# Editing a nanobody against a DauR-like regulator domain

The target is a DauR-like helix-turn-helix domain-containing transcriptional regulator from Kineosphaera limosa, possibly just one domain of it.

Target sequence: MQKRHKLAVVGDLKERGFFMLKESVETAASALAVTRFTIYNYLNEIDAQVDARSHSRSAVGEDVQG

Starting nanobody: QVQLVESGGGLVQAGGSLRLSCTASGRTFSIEREAWFRQAPGKEREFLATVDVSSGETYYMDSVKGRFTISRDKGKNTVYLQMDSLKPEDTAVYYCTAFQYDGVLTRYWGQGTQVTVSS

Predicted structure:
């Protein structure tokens, strides 16, 4: 599974309130075959990307604005 | 509960350097990850860098890689952002943030510190 797909999954889980559940970080890490370190990285990228993507949904690429 | 307080912002000339600090207080024992974001006027919030509290492992976004360094002083519950080779486009409010994980994930944000880079 490519990183962008894993990012999309984590974003969806966050939107659904998944990370308010007990042991959610370990569960997501196991399901995506990544470390907890990587889940935290994805959550940081998602928080930035969600803000950017809400204003620049013009292409697949993230570098429309930089 | 966790409180994050940023400091070290200010006015600096292009090409200069600045070190931001963020001190955590309260129930800090379960903080696992700290990070810096910024938001420039009229732009969306931007993730910059993060550090894992226990391992010290870091991750940088490409926009700041090579110019900014995140580091942590475990004894002071303080995370730093060393910013070198500053450019006018680095002008923004810089936010410290932390993930607390004690079985349930909570994200905390500081109030931000202004950095202004003049030409």
């Amino acid at each position: 599974m490519q990183k962008r797909h894993k990012l999309a999954v984590v974003g969806d889980l966050k939107e659904r309130g998944f990370f308010m559940l007990k042991e959610s970080v370990e569960t997501a890490a196991s399901a995506l075959a990544v470390t907890r370190f990587t889940i935290y990285n994805y959550l940081n990228e998602i928080d930035a990307q969600v803000d950017a993507r809400s204003h620049s949904r013009s292409a697949v690429g993230e570098d429309v604005q930089g | 509960q966790v409180q994050l307080v940023e400091s070290g912002g200010g006015l600096v000339q292009a090409g200069g350097s600045l070190r931001l600090s963020c001190t955590a207080s309260g129930r800090t024992f379960s903080i696992e990850r700290e990070a810096w974001f910024r938001q420039a006027p009229g732009k969306e919030r931007e993730f910059l860098a993060t550090v894992d509290v226990s391992s010290g492992e870091t991750y940088y976004m490409d926009s700041v890689k090579g110019r900014f360094t995140i580091s942590r002083d475990k004894g002071k519950n303080t995370v730093y952002l060393q910013m070198d080779s500053l450019k006018p486009e680095d002008t923004a409010v810089y936010y410290c943030t932390a993930f607390q994980y004690d079985g349930v994930l909570t994200r905390y944000w500081g109030q931000g510190t202004q950095v202004t880079v003049s030409s």

The site centres on the target's helical stretch from Arg36 to Ala48 and its neighbouring Phe19 to Glu26 segment. All structures and binding effects here come from computation, not experiment.

Numbering is sequential along each chain, without an antibody scheme. Each variant edits the baseline, the best nanobody so far.

## Variant 1

What do Tyr101 to Gln and Val104 to Thr, both in CDR3, do to affinity?

Prediction: They raise it. Tyr101 packs and hydrogen-bonds around target Val25 and Glu26, whereas Gln only grazes the surface. Position 104 moves from target Lys22 to Met20. Target Arg36 trades its salt bridge with binder Glu32 for one with Asp52 and gains a hydrogen bond from Ser54, which may offset the losses. This becomes the baseline.

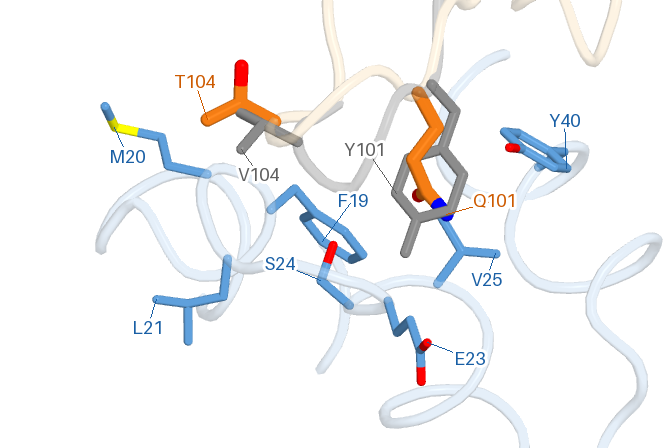
Tyr101 to Gln and Val104 to Thr near target Met20 and Val25, with old side chains gray, new ones orange and target residues blue. In every panel, a dashed line is a polar contact in that particular model; some don't hold up in repeat predictions, and the text doesn't count them.

## Variant 2

What's the verdict on Arg33 to Tyr in CDR1 with Gln101 to Thr?

Prediction: Unfavourable, with weaker binding. Tyr33 still packs against target Phe37 and Tyr40 but lacks arginine's hydrogen bond to Asn41. Thr101 settles against target Lys22. Binder Glu32 gains salt bridges, apparently too little compensation as Asp52 and Ser54 release target Arg36. The baseline stays.

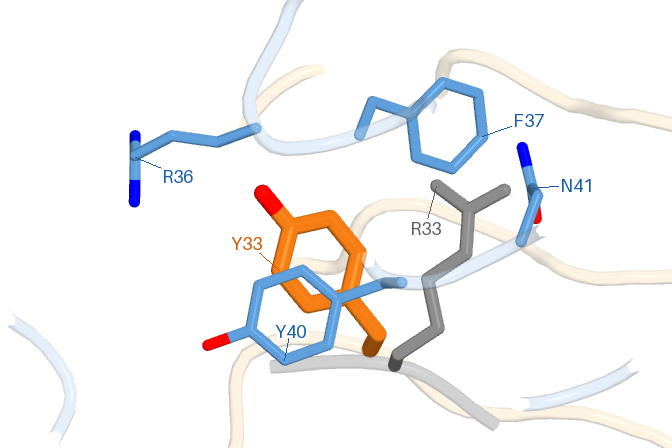
Arg33 to Tyr beside target Phe37, Tyr40 and Asn41.

## Variant 3

If Glu32 to Met in CDR1 and Thr50 to Gln in CDR2 were made, would binding suffer?

Prediction: Yes, severely, and no reliable complex emerges. Methionine cannot reproduce Glu32's hydrogen bond to target Tyr40, and glutamine may crowd target Asn41 and Asn44, which Thr50 just brushes. Neither edit is kept.

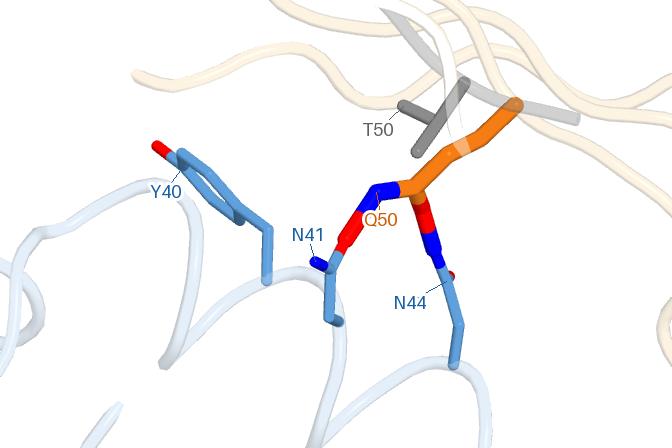
Thr50 to Gln near target Tyr40, Asn41 and Asn44.

## Variant 4

How do the CDR3 edits Phe99 to Tyr, Gly103 to Phe and Leu105 to Asp affect affinity?

Prediction: They lower it sharply, leaving the placement uncertain. In the baseline, Phe99 rests on target Tyr40 and Leu43, Gly103 skims Met20 to Lys22, and Leu105 packs among Phe19, Val25 and Tyr40. A charge in that greasy patch is a plausible cost, as is bulk replacing glycine. All are dropped.

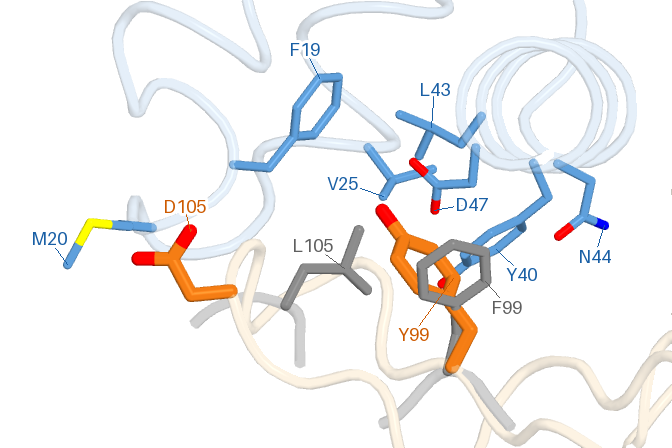
Leu105 to Asp and Phe99 to Tyr, overlaid on the earlier pose near target Phe19, Tyr40 and Leu43.

## Variant 5

What's the verdict on Ser55 to Gly and Tyr59 to His in CDR2, plus Phe99 to Thr?

Prediction: Very unfavourable, with no dependable binding mode. Ser55 hardly reaches target Phe37, but Tyr59 packs against target Asn41 and Phe99 against Tyr40 and Leu43. Shrinking both aromatics may remove too much contact surface. The baseline stands.

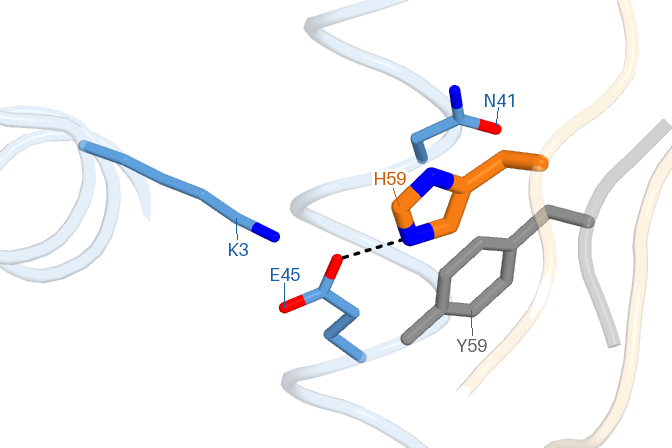
Tyr59 to His near target Asn41 and Glu45.

## Variant 6

Would binding suffer with Thr50 to Ser and Ser54 to Asp, both in CDR2?

Prediction: No, it would improve. Ser50 hydrogen-bonds to target Asn41, which threonine only brushed, perhaps because losing a methyl lets the hydroxyl approach. Asp54 gives up the bond to target Arg36 and finds no lasting partner, while binder Tyr59 gains a hydrogen bond to target Glu45. The pair enters the baseline.

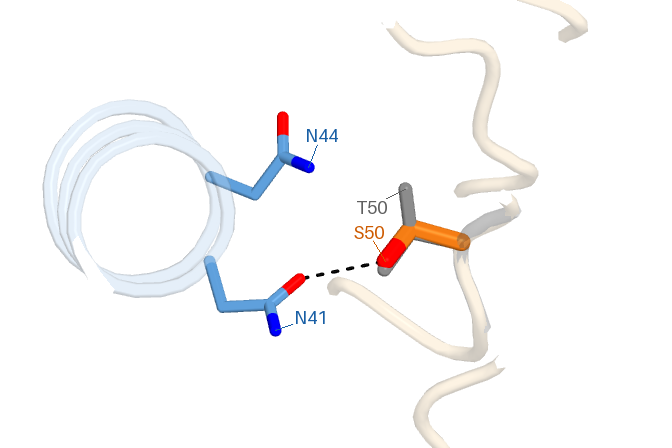
Thr50 to Ser near target Asn41 and Asn44, with the old binder overlaid on the new pose.

## Variant 7

What do Arg33 to Val, Ser50 to Thr and the CDR2 edit Glu57 to Arg do to affinity?

Prediction: They cut it steeply, and the complex cannot be placed with confidence. Both baseline hydrogen bonds to target Asn41, from Arg33 and Ser50, are at risk. Glu57, lying against target Phe37, also reverses charge. The causes cannot be separated, and the variant is set aside.

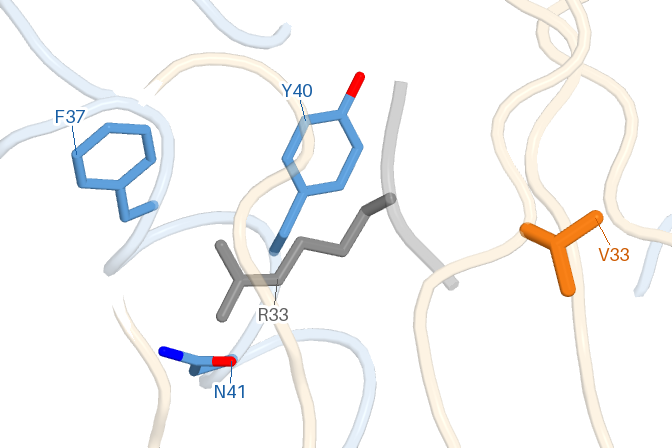
Arg33 to Val, overlaid on the earlier pose near target Phe37, Tyr40 and Asn41.

## Variant 8

What's the verdict on Tyr59 to His with Phe99 to Met?

Prediction: Strongly unfavourable, with no trustworthy pose. The shorter histidine may miss Tyr59's contacts with target Asn41 and Glu45. Methionine offers target Tyr40 and Leu43 a nonpolar but more flexible partner. Either edit could contribute, and the baseline is unchanged.

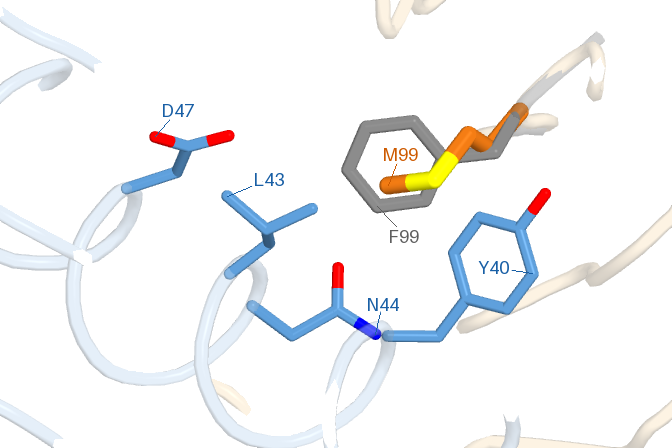
Phe99 to Met, overlaid on the earlier pose near target Tyr40 and Leu43.

## Variant 9

If CDR3 took Leu105 to Tyr and Tyr108 to Ile, would binding suffer?

Prediction: Yes, greatly. Tyr105 hydrogen-bonds to target Glu26 but loses leucine's packing and backbone hydrogen bond with Phe19, suggesting the ring fits poorly. Ile108 loses tyrosine's contact with target Gly61. The binder shifts, and its Gln101 leaves target Val25. Both edits are discarded.

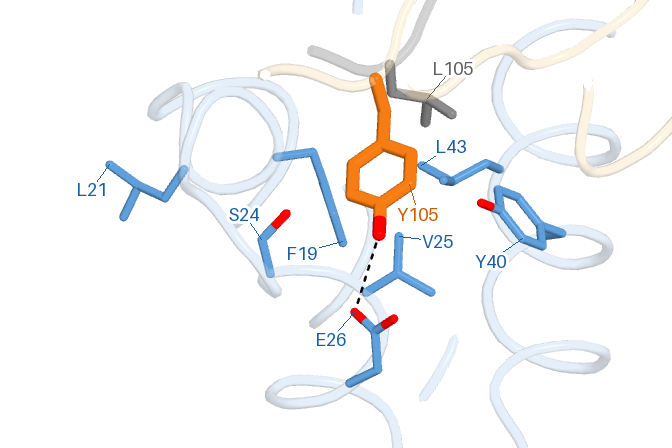
Leu105 to Tyr among target Phe19, Val25, Glu26 and Tyr40.

## Variant 10

What do Phe99 to Tyr and Gln101 to Tyr do to affinity?

Prediction: They lower it. Tyr99 keeps its packing and adds a hydrogen bond to target Asp47. Tyr101 retains glutamine's bonds to target Val25 and Glu26 and extends to Glu23 and Ser24. The pose moves, but these richer contacts do not explain the decline. The baseline holds.

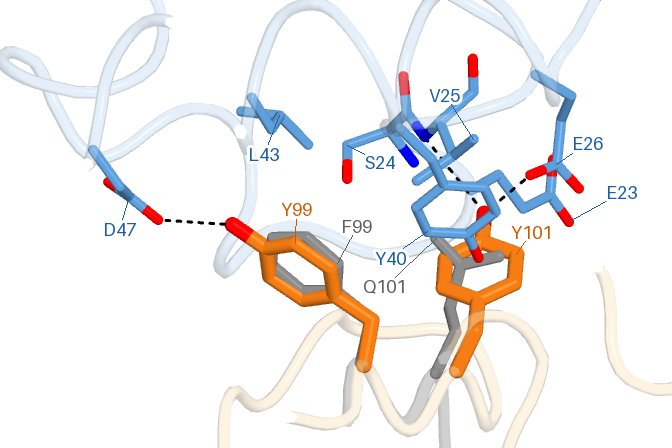
Gln101 to Tyr and Phe99 to Tyr near target Val25, Glu26, Tyr40 and Asp47.

## Variant 11

What's the verdict on Arg33 to Val, Phe99 to Met and Gln101 to Phe?

Prediction: Favourable, as binding improves. Phe101 exchanges glutamine's hydrogen bonds for packing against target Met20, Leu21, Lys22 and Val25. Val33 loses the bond to target Asn41 but lies against Phe37 and Tyr40, while Met99 preserves the Tyr40 and Leu43 contacts. In the shifted pose, binder Glu32 escapes the like charge of target Glu26 and pairs with Lys22 and Arg36.

Val33 and Met99 each appeared in earlier losing variants, so their value seems to depend on context. All three edits join the baseline.

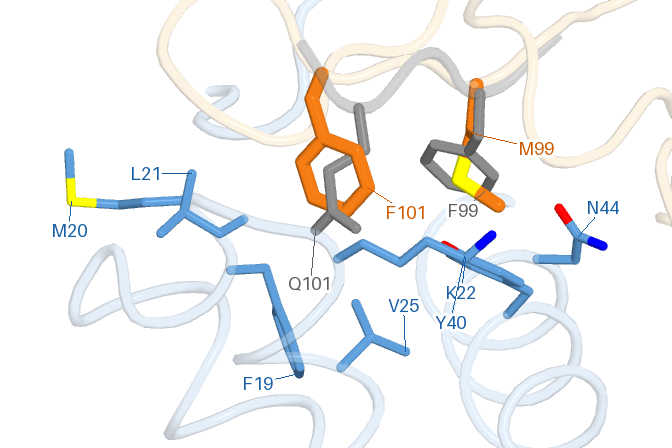
Gln101 to Phe and Phe99 to Met near target Met20, Val25 and Tyr40, with the old binder overlaid on the new pose.

## Variant 12

Would Ser50 to Arg and Asp54 to Asn make binding suffer?

Prediction: Yes, badly. Asp54 now forms a salt bridge with target Lys22, which neutral asparagine cannot sustain. Arg50 keeps the hydrogen bond to target Asn41, but its bulk may drive the shift that takes binder positions 33, 50 and 59 off target Phe37. The baseline remains.

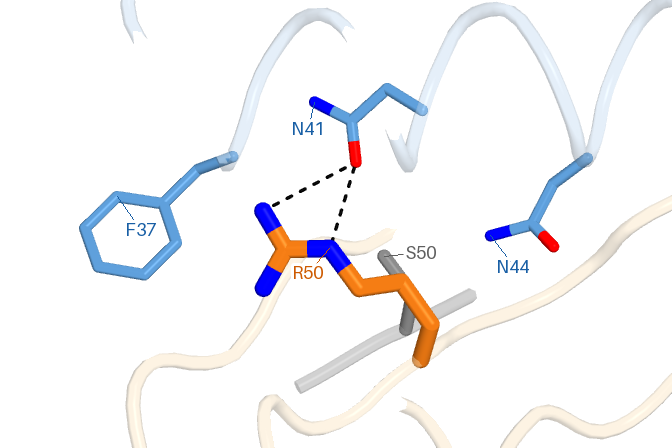
Ser50 to Arg beside target Phe37, Asn41 and Asn44.

## Variant 13

What do Ser50 to Glu, the CDR2 edit Asp52 to Glu, and Tyr108 to Leu do to affinity?

Prediction: They reduce it drastically, and no convincing pose appears. Glutamate may be too large for serine's place by target Phe37 and Asn41. Lengthening Asp52 keeps its charge but could misalign the salt bridge to target Arg36. Tyr108 has no stable contact to lose. None carries forward.

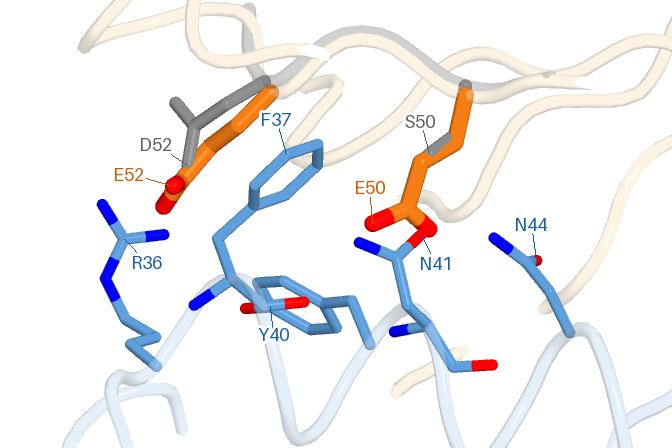
Ser50 to Glu and Asp52 to Glu, overlaid on the earlier pose near target Arg36, Phe37 and Asn41.

## Variant 14

What's the verdict on Phe101 to Leu with Leu105 to Asp?

Prediction: Highly unfavourable, with much weaker binding. Leu101 leaves the ring's patch around target Met20 and merely grazes Tyr40. Asp105 touches target Met20 but loses Phe19 and Tyr40. The binder moves and both salt bridges to target Lys22 break, suggesting these hydrophobic residues help hold the pose. The baseline is retained.

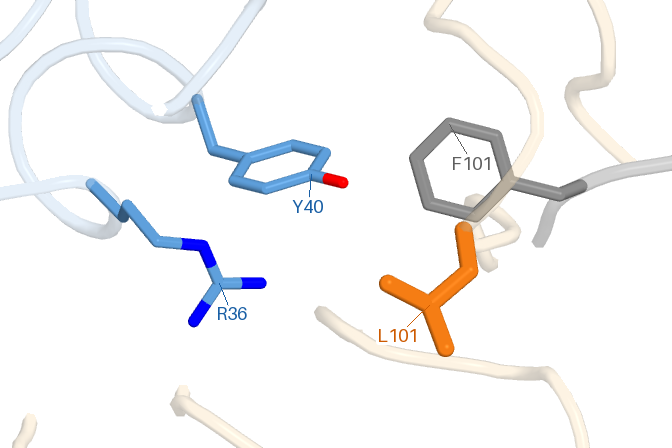
Phe101 to Leu near target Arg36 and Tyr40, with the old binder overlaid on the new pose.

## Variant 15

If Val33 to Trp, Tyr59 to Asn and Phe101 to Val were made, would binding suffer?

Prediction: Yes, heavily. Trp33 adds contacts with target Asn41 and Asn44, but Asn59 loses its hold on Asn41, and Val101 abandons the Met20 patch for Tyr40. As the pose shifts, binder Glu32 parts from target Lys22. The losses seem to outweigh tryptophan's extra reach, and the baseline stays.

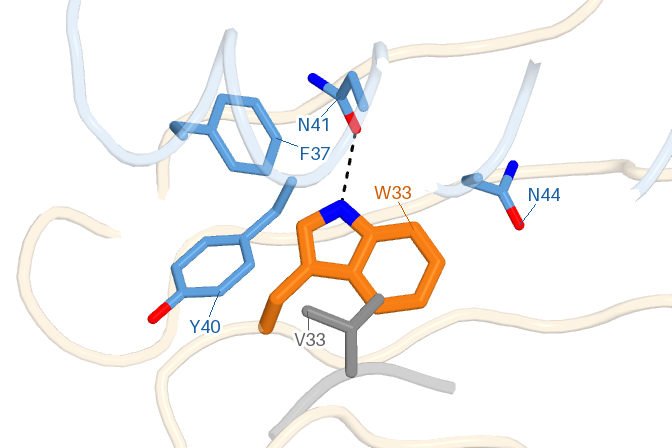
Val33 to Trp against target Phe37, Tyr40, Asn41 and Asn44.

## Variant 16

What do Asp52 to Gly and Gly103 to Ser do to affinity?

Prediction: They lower it greatly. Gly52 forfeits the salt bridge to target Arg36 and most of the packing against Phe37. Ser103, like glycine, only skims the target around Met20. Binder Glu32 and Asp54 also lose target Lys22, so disrupted charge pairing is a likely cause. Neither edit is adopted.

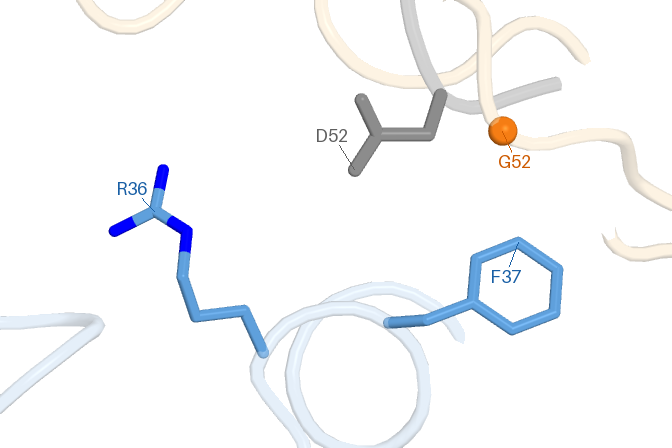
Asp52 to Gly beside target Arg36 and Phe37.

## The resulting design

Variant 11 is the best overall, with a confidently modelled interface and far better predicted binding than the start. It carries Arg33 to Val, Thr50 to Ser, Ser54 to Asp, Phe99 to Met, Tyr101 to Phe and Val104 to Thr.

Final sequence: QVQLVESGGGLVQAGGSLRLSCTASGRTFSIEVEAWFRQAPGKEREFLASVDVDSGETYYMDSVKGRFTISRDKGKNTVYLQMDSLKPEDTAVYYCTAMQFDGTLTRYWGQGTQVTVSS

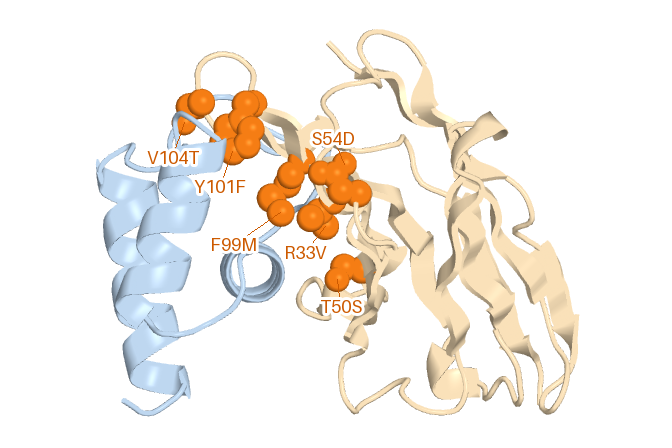
The final complex, with the target pale blue, the binder pale orange and side chains that differ from the start as orange spheres.

## What does this target want from a binder?

Because edits came in groups, single-position preferences are inferences. The predictions favor nonpolar binder side chains over the target's hydrophobic surfaces: Phe101 on Met20, Leu21 and Val25, Leu105 on Phe19 and Tyr40, and, in that setting, Val33 and Met99 around Tyr40.

They also favor acids at binder positions 32, 52 and 54 facing target Lys22 and Arg36, with a small Ser50 and an aromatic Tyr59 at target Phe37 and Asn41. The unedited binder Phe37, Phe47 and Arg107 hold the target's Asn44 to Ala48 stretch.

The predictions argue against enlarging position 50, shrinking Tyr59 or Phe101, putting a charge or a ring at 105, and altering the three acids. Extra hydrogen bonds alone do not guarantee better predicted binding.